# Side-chain choices in a minibinder against papillomavirus E6

The site considered here, on protein E6 from a Taupapillomavirus, mixes oily side chains with acidic and basic ones across short helices and loops. A binder must cover the nonpolar surface while compensating any polar group it takes away from water.

Target sequence: MAAVAPSSIGDLSRFFGKPATDIRLDCIFCGNYLTNADKISFDWKALCVVWRVGVPFGVCTKCCEARAHEDCIKHTSCTLESDGVEAFTGKHLSLVPVRCRWCLGLLTCAEKEFSRLRRDPLFLVRKCWRGTCSACLCKQE

Starting binder, a helical design of 70 residues: DERREELMEVVAKYEDRLEEAVRSGDYGEARRVLSEFVRDAREQGFSLREIQMGLMYLSKAERKMLAAQQ

Folding the sequences together gives this model.
């Protein structure tokens, strides 16, 4: 039976039979090991491990934020408020995946409702929607 | 402060239901719970800022529930 490759650090922990703190995982961009804080952040953001030649890689928090920022600057094709996104996609916002423009964390349902109440802009970056998660609210000017 | 305690009483009414919706992957129910929270809080006279604080608390509860599913 073929095994599906682990995609989270929690999955790696189960796959290797080690606690997450013992998993040595390199950042695919900078090459440094993820700290334990990086590992917790990675899974809370619902980011996915990348496998290259049987070797797993993650993304550290610093590189994740740098790449999120670059993407927003270079690849935003439109900006809409929550109601506009719903009209554009034909779906309620709860069913539309939205990642944070600052950190790439996947927004919770409450964070999407919070964005609606604030009338926050949502950005179509490449083919994915970006908003602002609760942890990154201080970064909005 | 009395107003914050009143808000947290409203939040508590929805927290368990939200956590169960998230645990089961029922995002339609999560949407309904959050809409009900906002409506209830508005009916009780909470400001937009206070309602936003309640939503931040509920978001943290959502993330804790997702993390517990490891």
């Amino acid at each position: 039976m073929a095994a599906v490759a682990p995609s989270s650090i929690g999955d790696l922990s189960r796959f290797f039979g080690k606690p997450a703190t013992d998993i040595r995982l390199d950042c695919i961009f900078c090459g440094n090991y993820l700290t334990n804080a990086d590992k917790i952040s990675f899974d809370w953001k619902a980011l996915c491990v990348v496998w290259r030649v049987g070797v797993p890689f993650g993304v550290c928090t610093k590189c994740c934020e740098a790449r999120a920022h670059e993407d927003c600057i270079k690849h935003t094709s439109c900006t809409l408020e929550s109601d506009g996104v719903e009209a554009f996609t034909g779906k309620h916002l709860s069913l539309v995946p939205v990642r944070c423009r600052w950190c790439l964390g996947l927004l919770t349902c409450a964070e999407k409702e919070f964005s609606r109440l604030r009338r926050d802009p949502l950005f179509l970056v490449r083919k994915c929607w970006r908003g602002t998660c609760s942890a990154c609210l201080c970064k909005q000017e | 402060d009395e107003r914050r305690e009143e808000l947290m009483e409203v939040v508590a009414k929805y927290e368990d239901r939200l956590e169960e919706a998230v645990r089961s992957g029922d995002y339609g129910e999560a949407r309904r719970v959050l809409s009900e929270f906002v409506r209830d809080a508005r009916e009780q006279g909470f400001s937009l800022r206070e309602i936003q604080m309640g939503l931040m608390y509920l978001s943290k509860a959502e993330r804790k529930m997702l993390a517990a599913q490891q």

All structures and effects described here come from computation, and none from experiment. Every edit is in the binder, and each mutant is built on and compared with the best design so far, initially the starting binder.

## 1. Tyr27Leu + Arg31Ile + Val38Leu

On the binder's second helix, Tyr27 touches target Cys109, Arg31 hydrogen-bonds to target His92, and Val38 meets target Leu117. Is this mutant predicted to bind more tightly or more loosely?

Result: Far more loosely. No reliable binding arrangement emerges. Isoleucine cannot supply arginine's hydrogen bond, which may matter, but the edits cannot be judged separately.

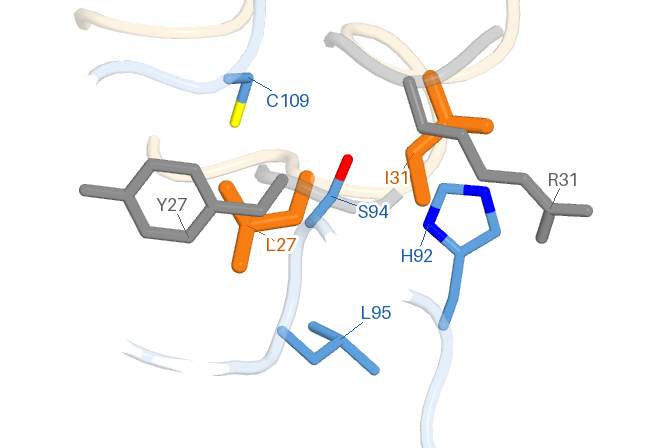
Tyr27Leu and Arg31Ile near target His92 and Cys109, with old side chains gray, new ones orange and target residues blue. Each close-up shows one of several predicted models, with close polar atoms joined by dashes; the discussion ignores those that don't recur across predictions.

## 2. Arg63Glu

Arg63, on the third helix, forms a salt bridge with target Glu111, hydrogen-bonds to the backbone of Trp44 and Leu106, and rests against Trp44 and Thr108. Does the mutant retain less predicted affinity?

Result: Yes, it retains less, and its placement becomes uncertain. Glutamate probably repels Glu111, and it cannot donate hydrogen bonds to backbone carbonyls.

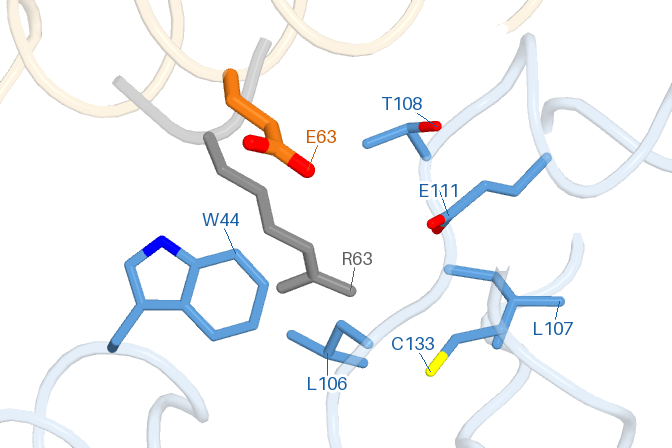
Arg63Glu beside target Trp44, Leu106, Thr108 and Glu111.

## 3. Ser35Arg

Ser35, on the second helix, has no lasting contact with the target. Would this edit make a stronger or weaker predicted binder?

Result: Stronger, and it becomes the best design so far. Arg35 forms a salt bridge with target Glu113 and lies against target Arg116. Binder Arg31 gains target Ser94, while binder Leu48 leaves target Leu117. Reaching the acid apparently outweighs the nearby positive charge.

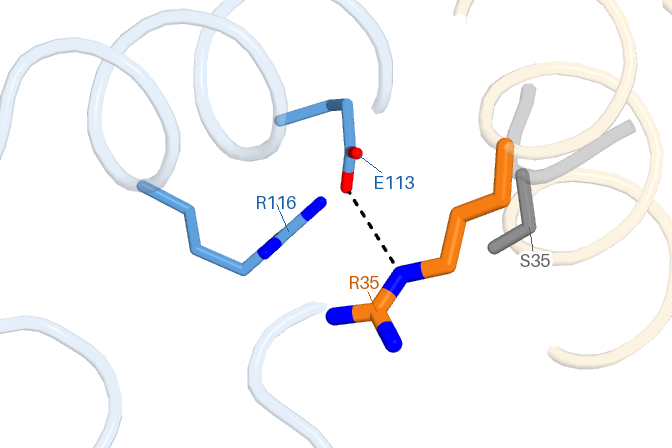
Ser35Arg with target Glu113 and Arg116.

## 4. Arg31Lys

Arg31 now lies against target His92 and Ser94. Should this be considered a predicted gain-of-binding mutant?

Result: No, it loses binding. Lys31 hydrogen-bonds to His92 but no longer packs against either residue. New contacts, from binder Arg35 to target Glu113 and the binder's Gln70 backbone to target Arg14, do not compensate. Arginine's broad, flat tip seems to matter beyond its charge.

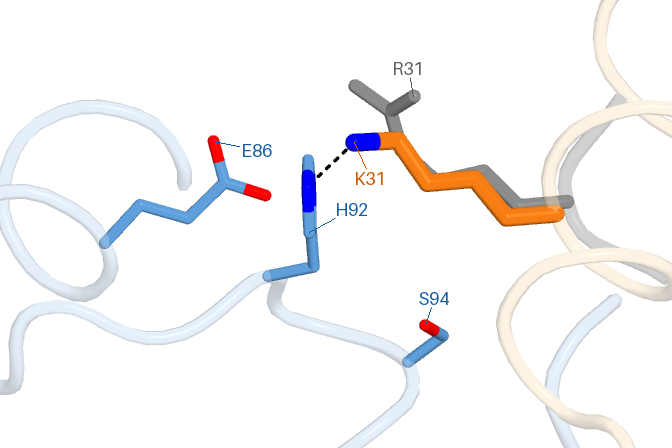
Arg31Lys near target Glu86, His92 and Ser94.

## 5. Gly28Ser + Leu58His + Glu62Asn

Gly28, on the second helix, grazes target Ser94, and Leu58, on the third, grazes target Ala110. Glu62 touches target Thr108 and Cys109 and hydrogen-bonds to the backbone of Cys109 and Ala110. Which tag fits the prediction: better, worse or tie?

Result: Worse, by a wide margin, with no dependable docked structure. Shorter, uncharged asparagine may miss those backbone bonds, though the other edits could contribute.

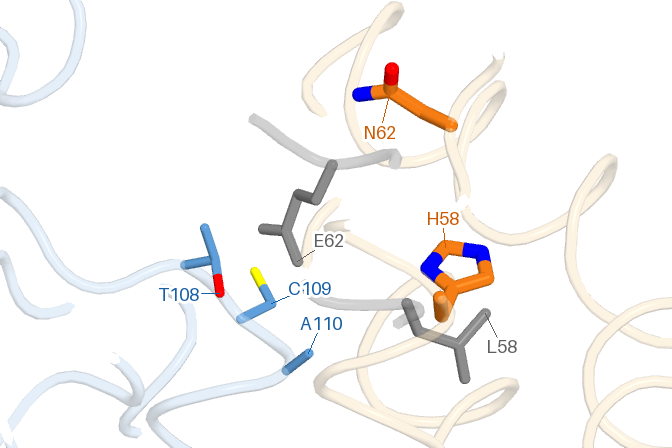
Glu62Asn and Leu58His, laid onto the earlier design's pose, by target Thr108, Cys109 and Ala110.

## 6. Tyr27Gly

Tyr27 touches target Ser94 and Cys109, and its backbone hydrogen-bonds to Ser94. Is the edit expected to enhance or reduce affinity?

Result: It is expected to do neither, and is not kept. Gly27 loses the packing but preserves the backbone bond, and binder Leu48 regains target Leu117. The ring appears dispensable in this design.

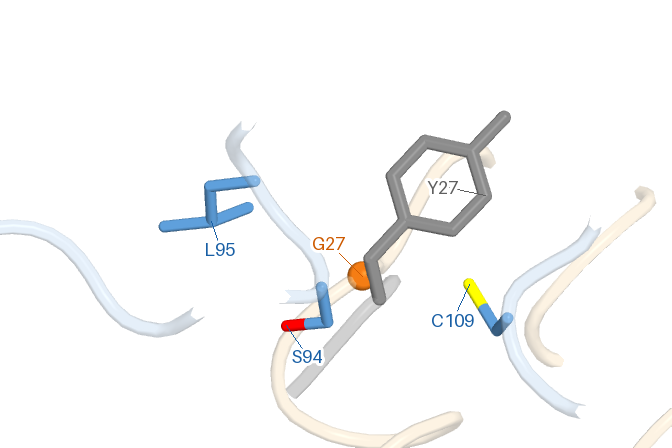
Tyr27Gly beside target Ser94, Leu95 and Cys109.

## 7. Leu34Glu + Leu55His + Glu62Gln

Leu34, on the second helix, covers target Cys109, Ala110 and Glu113. On the third, Leu55 meets target Phe114, and Glu62 bonds to the target backbone. Does the modelled mutant bind more tightly or more loosely?

Result: Much more loosely, without a trustworthy placement. Plausible causes include an acid beside Glu113, a polar ring against Phe114 and the lost charge at binder position 62.

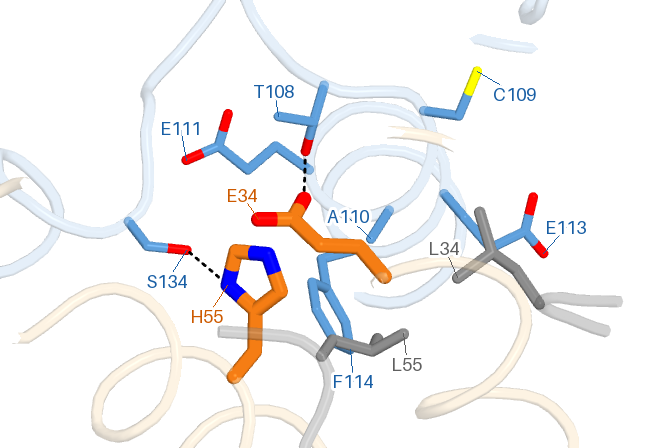
Leu55His and Leu34Glu near target Ala110, Glu113 and Phe114.

## 8. Leu34Met + Arg35Ser + Gln52Asn

Leu34 sits against target Cys109, Ala110 and Glu113, Arg35 pairs with Glu113, and third-helix Gln52 touches target Phe114. Does this mutant retain less computed affinity?

Result: Yes, far less, and its position is unresolved. Restoring serine undoes an earlier gain, but the starting binder docks with serine there, so the methionine or shorter asparagine probably contributes too.

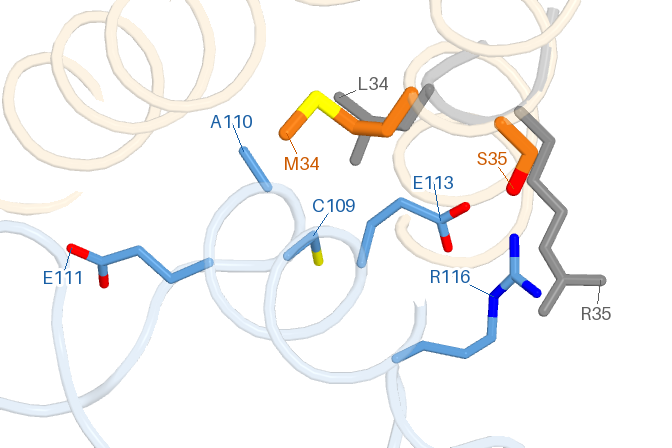
Leu34Met and Arg35Ser, laid onto the earlier design's pose, near target Ala110, Glu113 and Arg116.

## 9. Arg35Lys + Leu55Phe + Leu58Arg

Arg35 pairs with target Glu113, Leu55 rests on target Phe114, and Leu58 brushes target Ala110. Would these edits give a stronger or weaker predicted binder?

Result: Much weaker, with no convincing complex. Phenylalanine may crowd the interface, or Arg58 may put charge in a nonpolar spot; neither is tested alone.

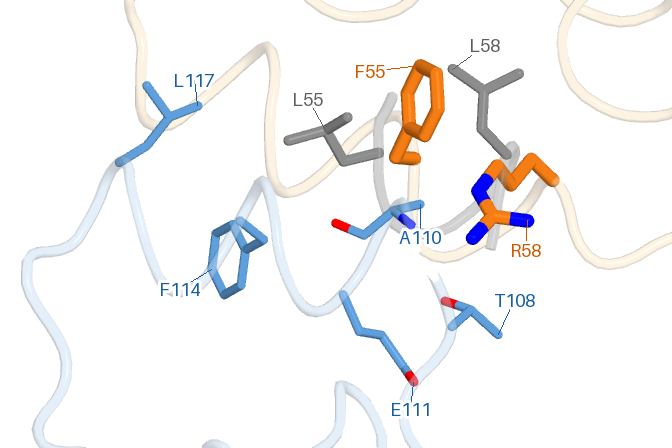
Leu55Phe and Leu58Arg, laid onto the earlier design's pose, near target Ala110, Phe114 and Leu117.

## 10. Arg49Lys + Leu55Ile + Lys60Met

All lie on the third helix, where Leu55 touches target Phe114, and Arg49 and Lys60 have no stable target partner. Is this a predicted gain-of-binding mutant?

Result: Yes, it gains, and all three edits carry forward. Ile55 keeps Phe114, Met60 reaches target Trp44, and Lys49 grazes target Glu141. The binder also resettles: Val22 replaces Ala30 and Leu34 against target Cys109, and Arg31 leaves target Ser94 and forms a salt bridge with Glu113. Methionine against an aromatic ring plausibly helps, but no single edit can take the credit.

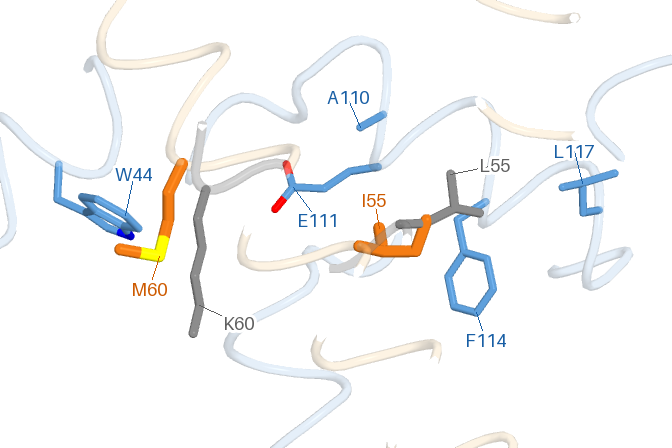
Leu55Ile and Lys60Met with target Trp44, Phe114 and Leu117.

## 11. Val22Phe + Tyr27Arg + Glu62Ile

Val22, on the first helix, touches target Cys109. Tyr27 now meets target His92, Ser94 and Leu95, and Glu62 retains its bonds to the target backbone. Is the prediction better, worse or a tie?

Result: Far worse, and no placement is credible. Isoleucine's side chain cannot accept hydrogen bonds, a likely cost, although bulk at binder position 22 or charge at 27 may also hurt.

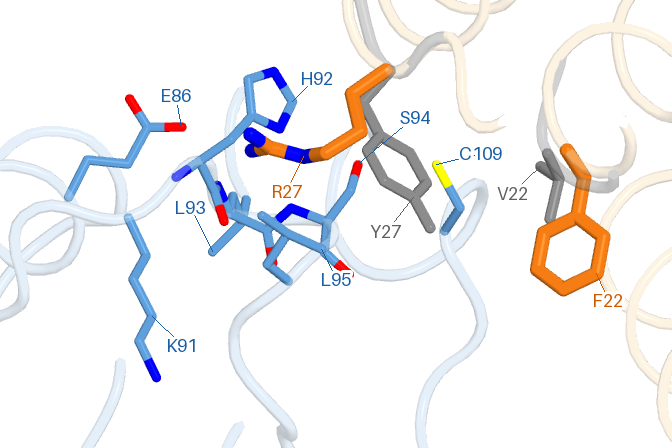
Tyr27Arg and Val22Phe, laid onto the earlier design's pose, near target His92, Ser94, Leu95 and Cys109.

## 12. Arg31Lys

In the current design, Arg31 forms salt bridges with target Glu86 and Glu113 and lies against His92, Glu113 and Arg116. Is lysine expected to enhance or reduce affinity in this setting?

Result: It is expected to reduce it greatly. Lys31 still touches Glu113 and remains near positive Arg116, but loses the salt bridges and His92. Its compact tip probably cannot span the acids as arginine's does.

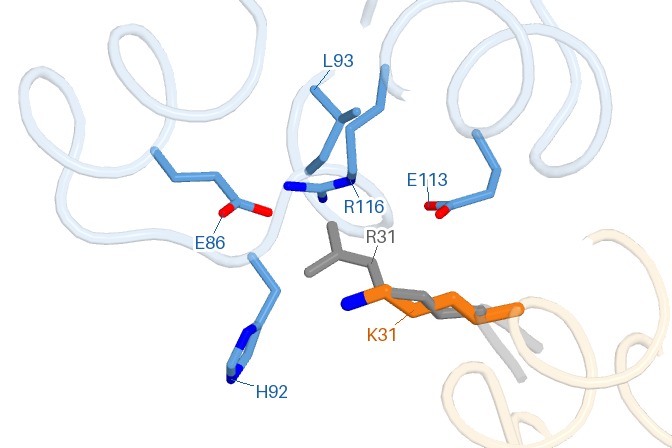
Arg31Lys among target Glu86, His92, Glu113 and Arg116.

## 13. Gln52Lys

Gln52 lies against target Phe114 and Leu137 and hydrogen-bonds to target Arg118. Is the mutant predicted to bind more tightly or more loosely?

Result: More tightly, making it the best design so far. Lys52 keeps Phe114 and Leu137, which suit its hydrocarbon stem, but gives up the hydrogen bond. The contacts do not explain the gain.

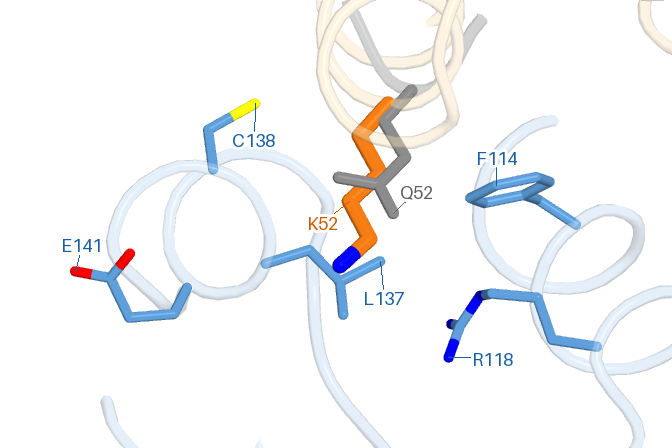
Gln52Lys near target Phe114, Arg118 and Leu137.

## 14. Glu62Asp

Glu62 touches target Thr108 and Cys109 and bonds to the backbone of Cys109 and Ala110, at the start of a target helix. Does the mutant retain less predicted affinity?

Result: Yes, far less, and it finds no reliable pose. Exposed backbone NH groups at a helix's start suit a carboxylate. Aspartate keeps that charge but is one carbon shorter, suggesting that reach is essential.

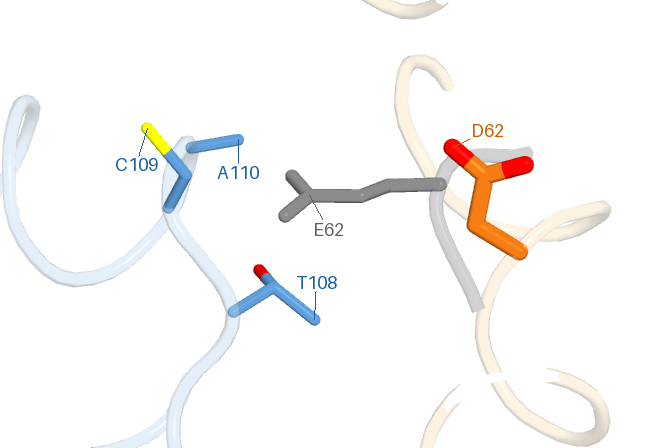
Glu62Asp, laid onto the earlier design's pose, beside target Thr108, Cys109 and Ala110.

## 15. Leu48Glu

Leu48, on the third helix, currently makes no persistent target contact. Would glutamate give a stronger or weaker predicted binder?

Result: Neither; it is comparable and is not kept. Glu48 also stays clear of the target, probably explaining the tolerance. Binder Lys52 loses target Leu137 and sits near target Arg118, without evident net cost.

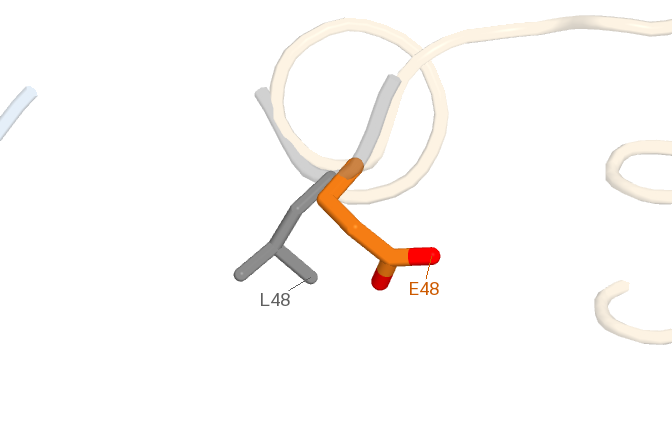
Leu48Glu, with no target residue close enough to be drawn.

## 16. Arg31Tyr

Arg31 bridges target Glu86 and Glu113, hydrogen-bonds to His92 and lies against Arg116. Should this count as a predicted gain-of-binding mutant?

Result: No, it loses heavily. Tyr31 rests on target His92 and Ser94 without the salt bridges or hydrogen bond. Binder Arg35 pairs with Glu113 again, and binder Tyr27 and Leu34 replace Val22 at target Cys109. Ring packing apparently cannot substitute for arginine's polar network.

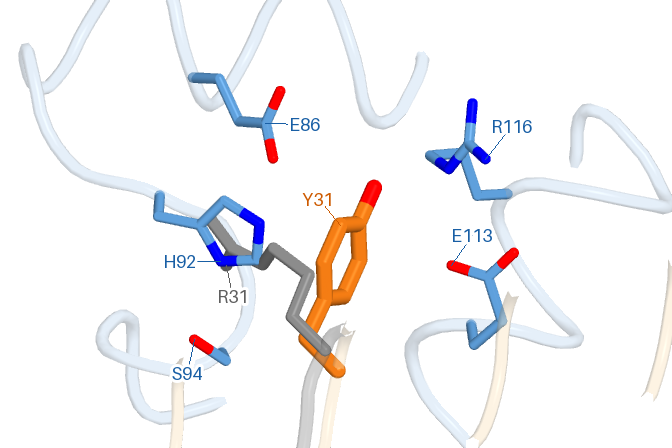
Arg31Tyr, with the old binder laid onto the new pose, near target Glu86, His92, Ser94 and Glu113.

## 17. Leu34Val + Gln44Arg + Met53Leu

Leu34 touches target Ala110 and Glu113. Gln44, on the second helix, has no regular target partner, and Met53, on the third, skims target Cys138. Is the prediction better, worse or a tie?

Result: A tie, so the edits are not kept. Val34 retains leucine's partners and adds target Phe114, Arg44 stays unengaged, and Leu53 still skims Cys138. Binder Ser59 trades a hydrogen bond with target Thr108 for one with Ser134. Preserving nonpolar character at the edited contacts probably explains the tolerance.

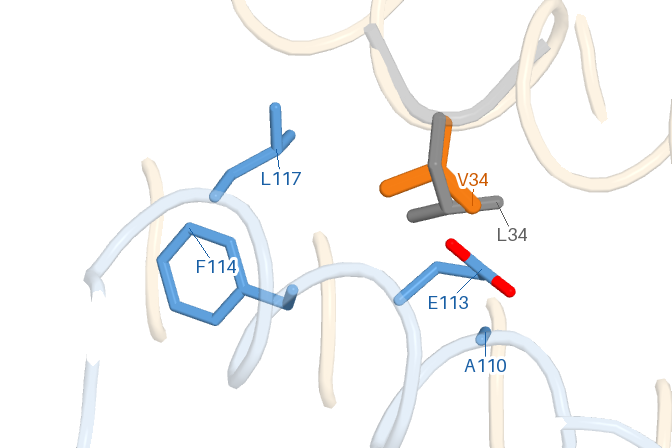
Leu34Val beside target Ala110, Glu113, Phe114 and Leu117.

## The final design and what this target wants

The overall best is mutant 13, which carries Ser35Arg + Arg49Lys + Gln52Lys + Leu55Ile + Lys60Met. It is predicted to bind far better than the starting binder, through a confidently modelled interface.

Final sequence: DERREELMEVVAKYEDRLEEAVRSGDYGEARRVLREFVRDAREQGFSLKEIKMGIMYLSMAERKMLAAQQ

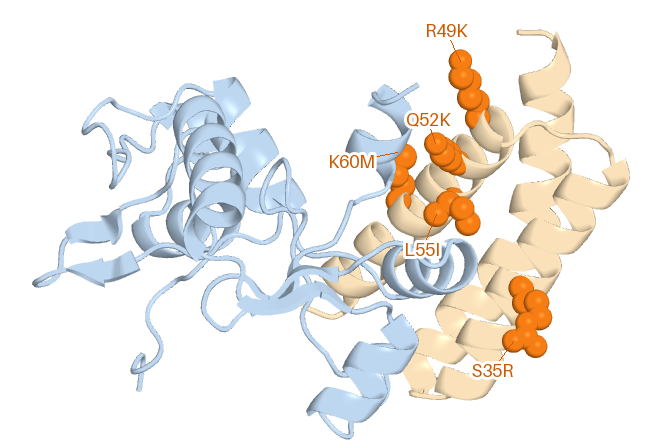
The whole final complex, with the target pale blue, the binder pale orange and side chains that differ from the start as orange spheres.

The predictions favor long, charged side chains at three binder positions. Arg31 links target Glu86, His92 and Glu113; Glu62 caps the target helix at Cys109 and Ala110; and Arg63 engages target Glu111 and the backbone of Trp44 and Leu106. Nearby, binder Ser59 hydrogen-bonds to target Thr108 and Glu111.

They also favor aliphatic cover for target Ala110, Phe114 and Leu117, supplied by binder Leu34, Val38, Ile51 and Ile55, along with Lys52 against Phe114 and Leu137. Met60 suits target Trp44, though its benefit is never isolated. Arg35 helps when introduced, but its salt bridge is absent from the final model. Binder positions 27 and 48 each tolerate a drastic edit.

The predictions argue against lysine or tyrosine at binder position 31, shortening Glu62 and reversing the charge of Arg63. Polar or bulky replacements at 34, 55 and 58 also warrant caution, though they appear only in combinations. At this site, keeping the charge is not enough: the side chain also needs the length and shape to reach its partners.